The target is [ribosomal protein bS18]-alanine N-acetyltransferase from Eubacteriales.

Target sequence: MVHIRPWAGEDVAALHALEEAAFEAPWSLNMFQEEWENERAHYWVAEDEAHRPLGYAGCWLILDEVHVTNVAVHPRARRRGIGKALMEQIMSFARERAARVVFLEVRQSNMPARNLYRQMKFRDVGKRPHYYENGEDAVLMTLWLNDTAL

Starting minibinder sequence: MTREEALKSFQKVLELIDKGKVKKIELAEEDPDADYYTLILEVNGEKKEVYIPKEFFSREFLEEQIKRGEIESGSVGAFFRLLTQIRAQREKKN

The predicted pose of the binder on its target:
Amino acid sequence: MVHIRPWAGEDVAALHALEEAAFEAPWSLNMFQEEWENERAHYWVAEDEAHRPLGYAGCWLILDEVHVTNVAVHPRARRRGIGKALMEQIMSFARERAARVVFLEVRQSNMPARNLYRQMKFRDVGKRPHYYENGEDAVLMTLWLNDTAL
Amino acid sequence: MTREEALKSFQKVLELIDKGKVKKIELAEEDPDADYYTLILEVNGEKKEVYIPKEFFSREFLEEQIKRGEIESGSVGAFFRLLTQIRAQREKKN
Repeated sequence: MVHIRPWAGEDVAALHALEEAAFEAPWSLNMFQEEWENERAHYWVAEDEAHRPLGYAGCWLILDEVHVTNVAVHPRARRRGIGKALMEQIMSFARERAARVVFLEVRQSNMPARNLYRQMKFRDVGKRPHYYENGEDAVLMTLWLNDTAL
Repeated sequence: MTREEALKSFQKVLELIDKGKVKKIELAEEDPDADYYTLILEVNGEKKEVYIPKEFFSREFLEEQIKRGEIESGSVGAFFRLLTQIRAQREKKN
């Protein structure tokens, strides 16, 4: 059973460890600490029954807009619906705060994430050429929350 | 440099990032007395030096600029990436 909860100050080290496991160029511990201190930042941790961190996701709430900053799932915990559950948590947060739109950016090559976001009714609205350090394009996707559920 | 000139410069940097024109962003060595970051951008094979007030990277500034329409909502991602680059490189210079 996966449990998702808001992060706490003591989770900074755990998120750093997840980042190191998931990415080649991870954020440092201090970068997570600075994000913890950001009033606009909202993060959640997915954990197992033993409270081991399996993934995290975060966003910024700016006015009435939610901007996803990152979604990370431990490589050994992938394909268990954790990324979907984390995004559902962000969506629930966005609706609770009466946000009108959710923005995200995703690597063009990340087909699993792009497919998930389309299933969640995000629409492609643009592309940022050569956006990432390796020259890869980003796909910009949005979901408008003020429309009917469909 | 006036605040208006600094804002236009900042908006241009975000636009260049959004359009994929910035190959590399380097944080120049900080002057501890300066109230700005000096960034060196690699654009079209050339290095450009840009000065951006440190206050522009606050949550209050970003929110105000979006409310005023000076920074587009679509550029929040570029803002985040730029801030993240500055944070990471500042640590390397400690």

All structures and binding effects described here are computed, not measured.

## Round 1

The starting design, the first template, receives G to H at position 77 and R to L at position 81. In the binder's third helix, G77 hydrogen-bonds through its backbone to target Y131, and R81 rests against the same tyrosine. The pair is expected to hurt binding severely. No reliable pose emerges; histidine may crowd a spot suited to glycine, though either edit could be responsible.

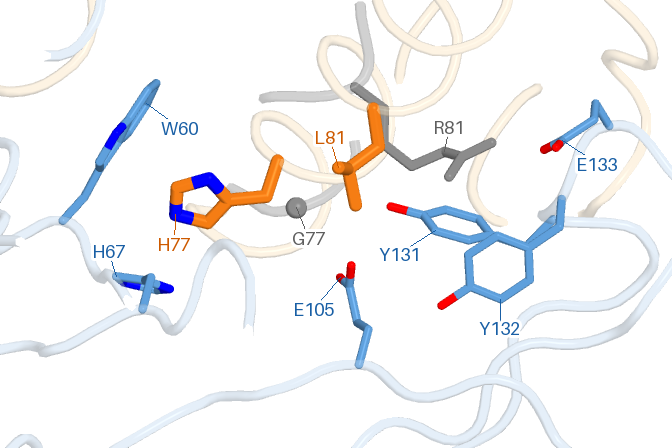
G to H at position 77 and R to L at position 81, overlaid on the earlier pose near target Y131 and Y132, with old side chains gray, new ones orange and target residues blue. Here and below, any dashes link polar atoms that lie close in one sampled model; the discussion ignores those that don't recur across predictions.

## Round 2

The edit is S to M at position 73, where serine hydrogen-bonds to target E65 and touches F103. This is expected to hurt greatly. The model cannot place the binder with confidence, perhaps because methionine is bulkier and lacks the hydroxyl.

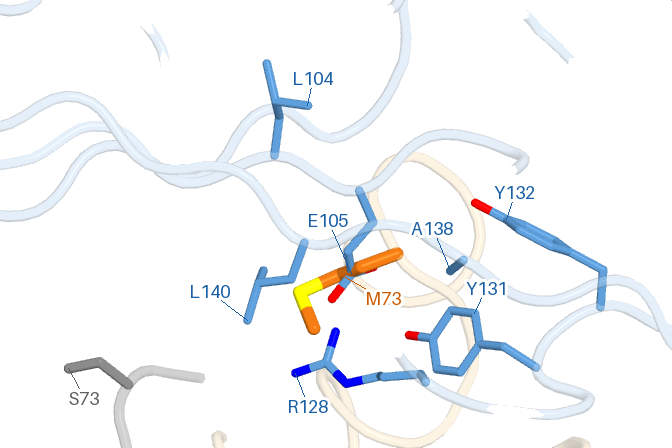
S to M at position 73, overlaid on the earlier pose near target E105, R128 and Y131.

## Round 3

Helix 2 takes E to R at position 63 and K to E at position 67. E63 forms a salt bridge with target R40, contacts I62 and L63, and hydrogen-bonds to the L63 backbone; K67 also touches L63. Together the reversals are expected to hurt badly. The pose becomes uncertain, and repulsion from target R40 is one possible cause.

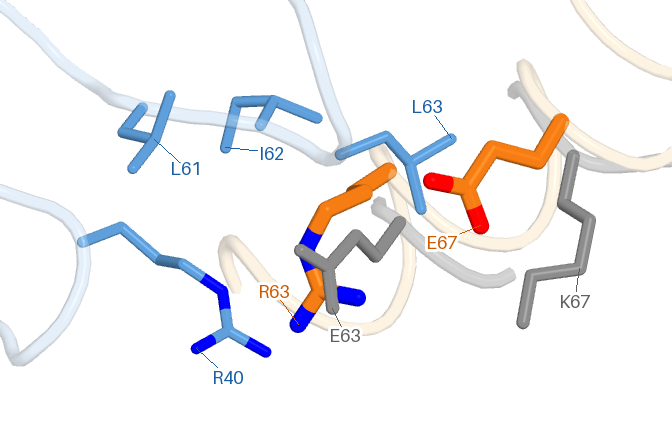
E to R at position 63 and K to E at position 67, overlaid on the earlier pose beside target R40, I62 and L63.

## Round 4

This round combines D to I at position 18 with E to M at position 91. D18, in helix 1, pairs with target R128, while E91, late in helix 3, hydrogen-bonds to target S28 and N30. The combination is expected to hurt severely. No dependable pose remains, plausibly because hydrophobic side chains cannot replace those polar bonds.

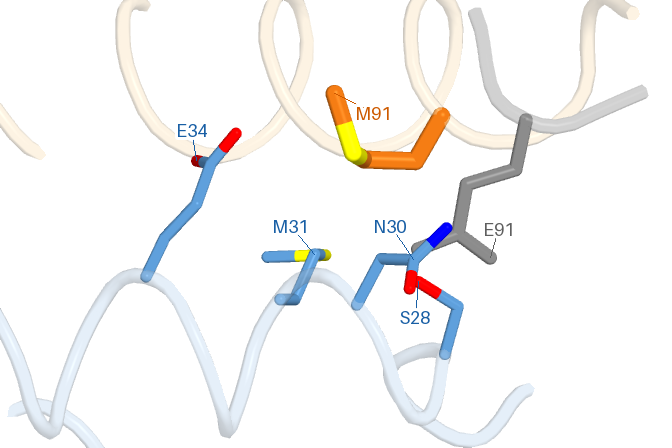
E to M at position 91, with target S28 and N30.

## Round 5

The edits are F to Y at position 80 and A to K at position 88. F80 sits against target W27, W60 and T69, and A88 grazes M31. The pair is expected to help and becomes the template.

Y80 keeps the ring's partners, while K88 lies against target M31 and forms a salt bridge with E133. The backbones of binder F57 and S58 gain hydrogen bonds to target R40, although binder E63 loses its salt bridge and backbone bond. Lysine's reach may contribute, but neither edit is tested alone.

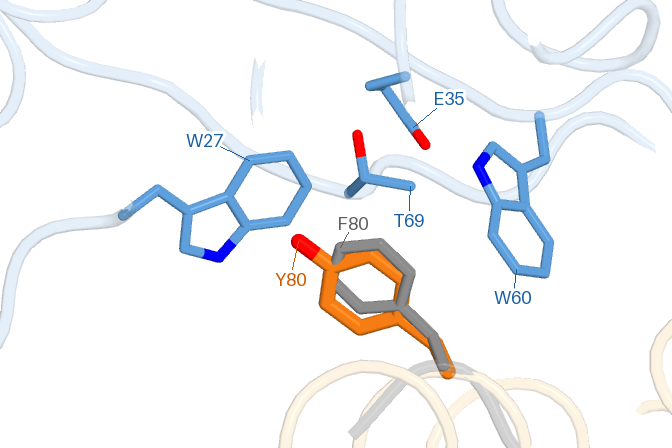
F to Y at position 80, with target W27, W60 and T69.

## Round 6

Next come E to S at position 72, a loop site without lasting target contact, and Y to K at position 80, whose ring meets target W27, W60 and T69. These edits are expected to hurt. S72 also stays unengaged. K80 keeps W60, bonds to the target's V68 backbone and pairs with E105, but loses W27 and T69, suggesting that polar gains do not replace the ring.

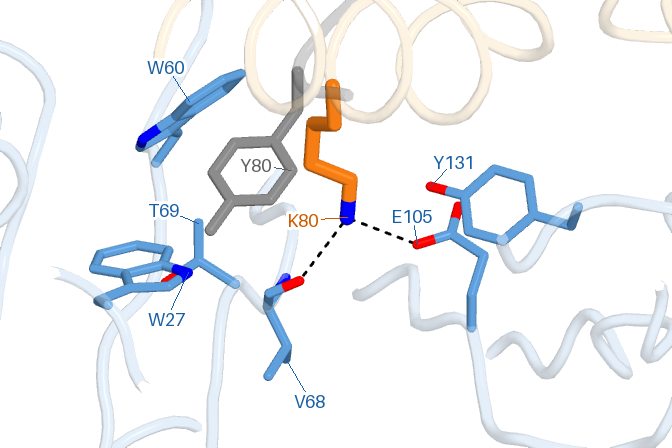
Y to K at position 80, with target W27, W60, V68, T69 and E105.

## Round 7

D to T at position 18 accompanies Y to W at position 80. D18 pairs with target R128, and Y80 nestles among W27, W60 and T69. The variant is expected to hurt by a wide margin. Its placement is unreliable, which could reflect the lost charge, an oversized ring or both.

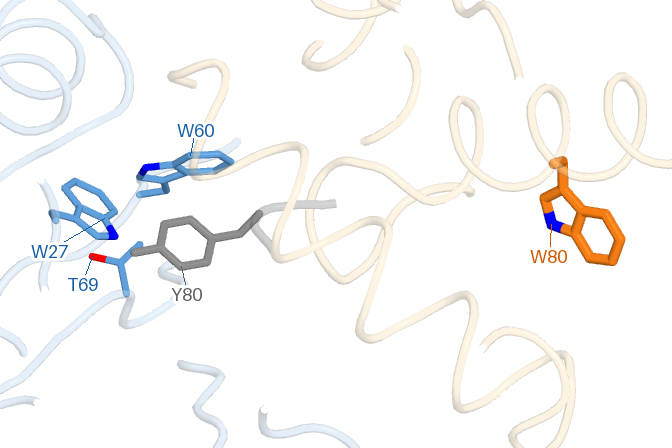
Y to W at position 80, overlaid on the earlier pose with target W27, W60 and T69.

## Round 8

The edit is L to T at position 83, where leucine leans on target W60. It is expected to hurt substantially. T83 hardly reaches W60, so a short, polar side chain probably leaves the tryptophan poorly covered.

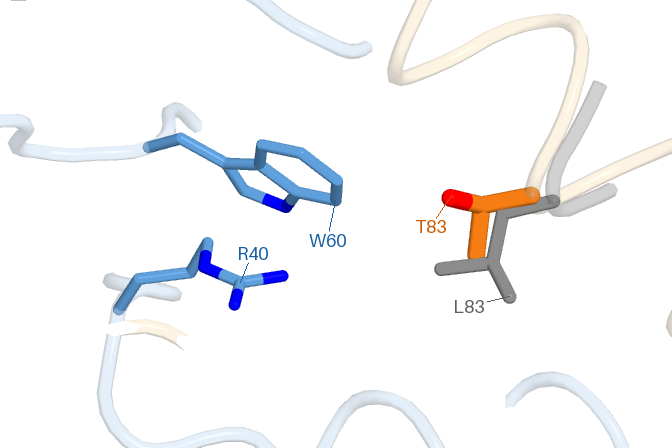
L to T at position 83, with target R40 and W60.

## Round 9

E to D at position 91 shortens the acid that hydrogen-bonds to target S28 and N30. This is expected to help, and the template now carries it alongside Y80 and K88. D91 keeps those bonds and fits snugly against S28, while binder K88 gains a hydrogen bond to the target's A25 backbone. The shorter side chain may seat the helix closer.

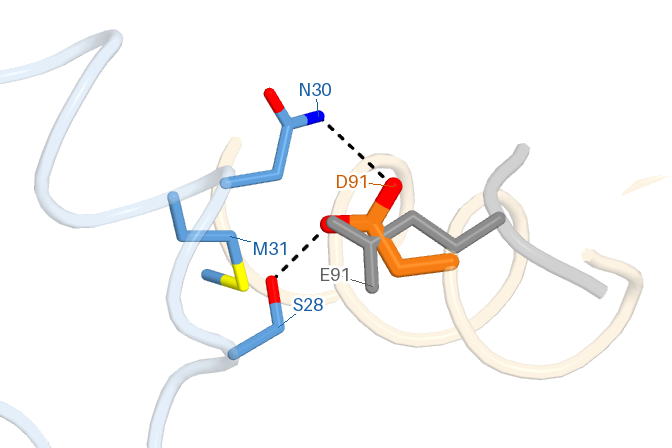
E to D at position 91, with target S28, N30 and M31.

## Round 10

Helix 3 receives S to T at position 73 and V to F at position 76. S73 bonds to target E65 and touches F103; V76 contacts I62 and H67. The pair is expected to hurt heavily. T73 keeps its neighbors but loses the hydrogen bond. F76 additionally reaches target W60, which binder L62 leaves, so crowding may contribute.

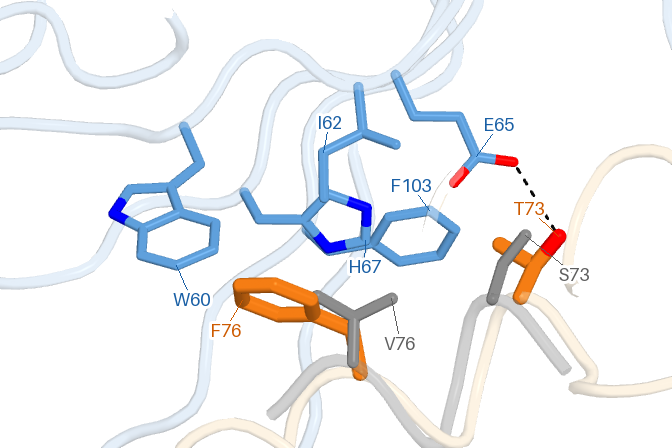
V to F at position 76 and S to T at position 73, with target W60, I62, E65, H67 and F103.

## Round 11

The edits are Y to H at position 80, against target W27, W60 and T69, and K to A at position 88, which touches M31 and bonds to the A25 backbone. They are expected to hurt. H80 loses W27, A88 retains only M31, and binder L83 leaves target W60. Both smaller side chains may cover too little of the site.

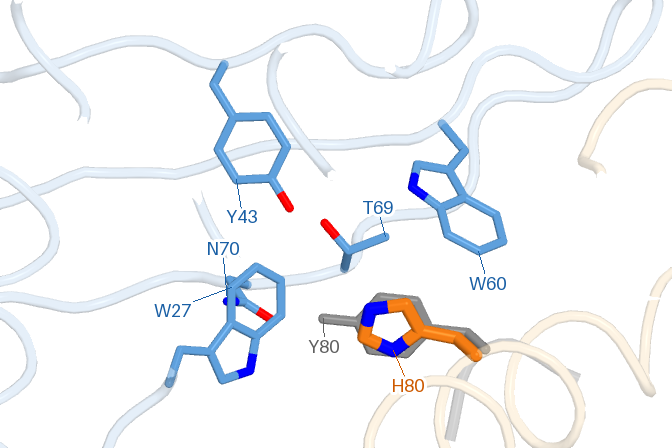
Y to H at position 80, with target W27, W60 and T69.

## Round 12

K to M at position 67 replaces a lysine lying against target L63. The edit is expected to hurt considerably. M67 still touches L63, while binder F57 loses its bond to target R40 and binder L62 leaves target I62. The local contacts do not explain so large an effect.

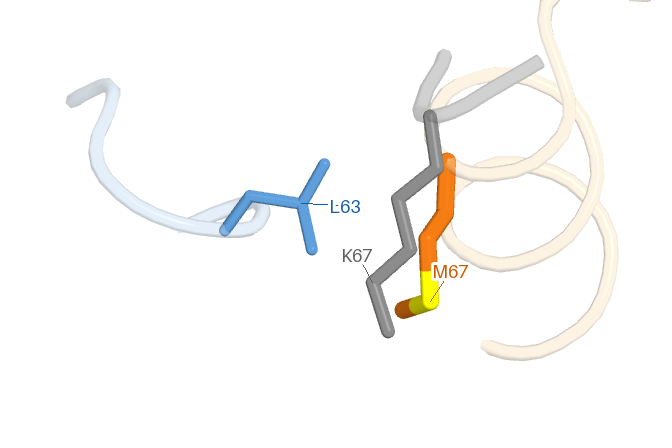
K to M at position 67, with target L63.

## Round 13

This round pairs T to I at position 84 with K to Q at position 88. T84 only brushes target W27 and M31; K88 engages M31 and the A25 backbone. The result is expected to hurt. I84 meets W27 and M31 more fully and Q88 preserves lysine's contacts, but binder S58 and L62 lose target R40 and W60, respectively. Those distant losses may outweigh the gain.

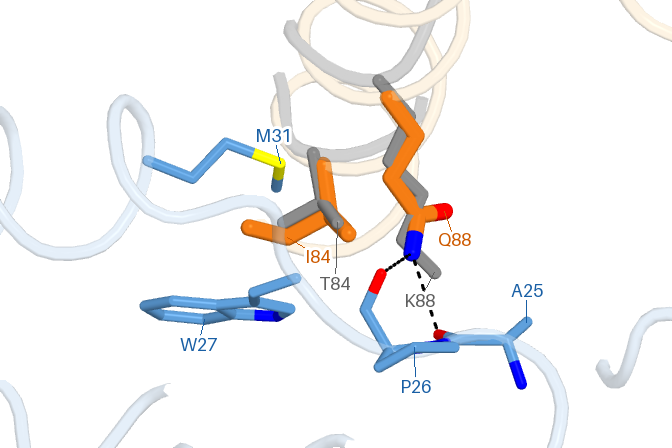
K to Q at position 88 and T to I at position 84, with target A25, W27 and M31.

## Round 14

D to E at position 18 lengthens the acid paired with target R128. Predicted binding is essentially unchanged, and the template keeps aspartate. E18 maintains the salt bridge, suggesting that either length can serve.

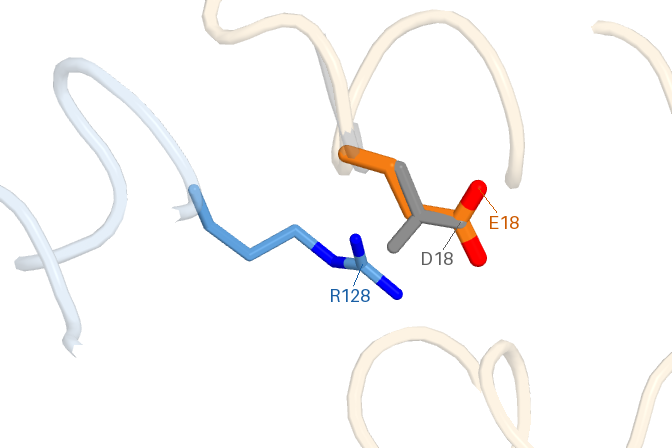
D to E at position 18, with target R128.

## Round 15

The edits are L to V at position 62, which contacts target W60 and I62, and K to R at position 88, which engages A25 and M31. Jointly they are expected to hurt sharply. R88 keeps those partners and adds a salt bridge with target E133, whereas V62 loses W60. The shortened hydrophobic side chain is the likelier cause, though it is not isolated.

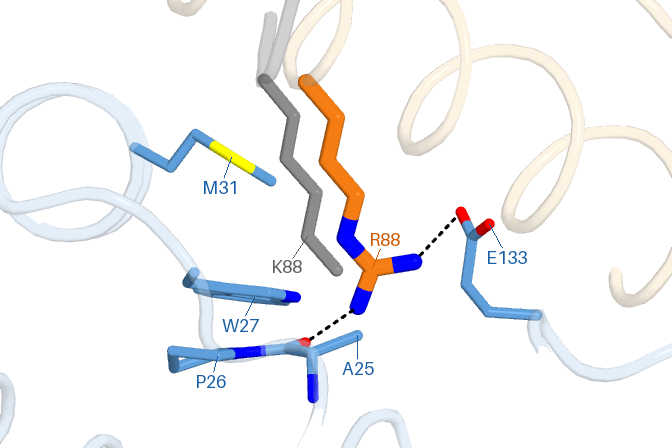
K to R at position 88, with target A25, M31 and E133.

## Round 16

R to K at position 90 alters a salt-bridge partner of target E34. It is expected to hurt. K90 makes only glancing contact with E34, and binder K88 loses its bond to target A25. Arginine's longer reach probably steadies this end of the helix.

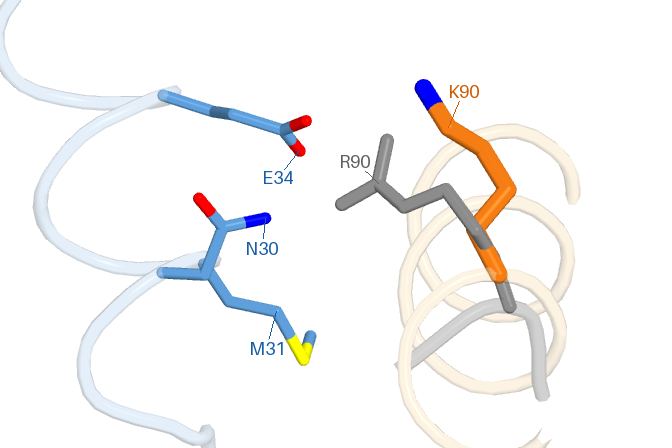
R to K at position 90, with target N30, M31 and E34.

## Round 17

R to Q at position 59 joins D to S at position 91. R59 pairs with target E39 and touches R40; D91 bonds to S28 and N30. The edits are expected to hurt severely. The binder shifts, Q59 keeps only R40, S91 has no persistent partner, and binder K88 loses target A25 and M31. Removing polar anchors from both helices may explain the movement.

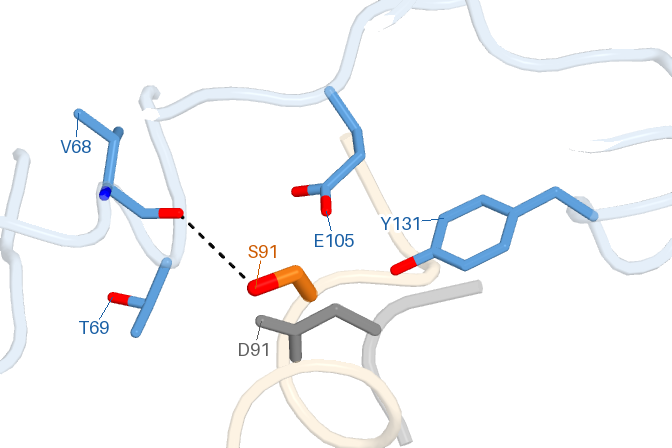
D to S at position 91, with the old binder overlaid on the new pose near target V68, T69, E105 and Y131.

## What the predictions favor

The best design is the round 9 template, with F to Y at position 80, A to K at position 88 and E to D at position 91. It has a confidently modelled interface and is expected to bind far better than the start.

Final sequence: MTREEALKSFQKVLELIDKGKVKKIELAEEDPDADYYTLILEVNGEKKEVYIPKEFFSREFLEEQIKRGEIESGSVGAFYRLLTQIRKQRDKKN

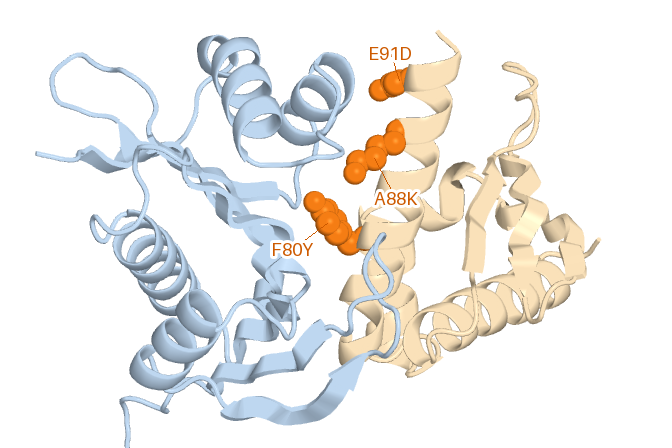
The final complex, with the target pale blue, the binder pale orange and side chains differing from the start as orange spheres.

The predictions favor a hydrophobic center around target W60, supplied by binder L62, F79, L83 and a six-membered aromatic ring at position 80 that also reaches target W27 and T69. Early in helix 3, they favor compact residues: S73 bonding to target E65, V76 beside H67 and G77 against Y131.

Around this center, they favor an acid at binder position 18 for target R128, arginines at 59, 87 and 90 for target E39 and E34, lysines at 67 and 88, and aspartate at 91 for target S28 and N30. They argue against shortening the leucines, enlarging the compact residues or removing the peripheral charges. Single edits support the preferences at 67, 73, 83, 90 and 91; the others rest on paired edits or modelled contacts.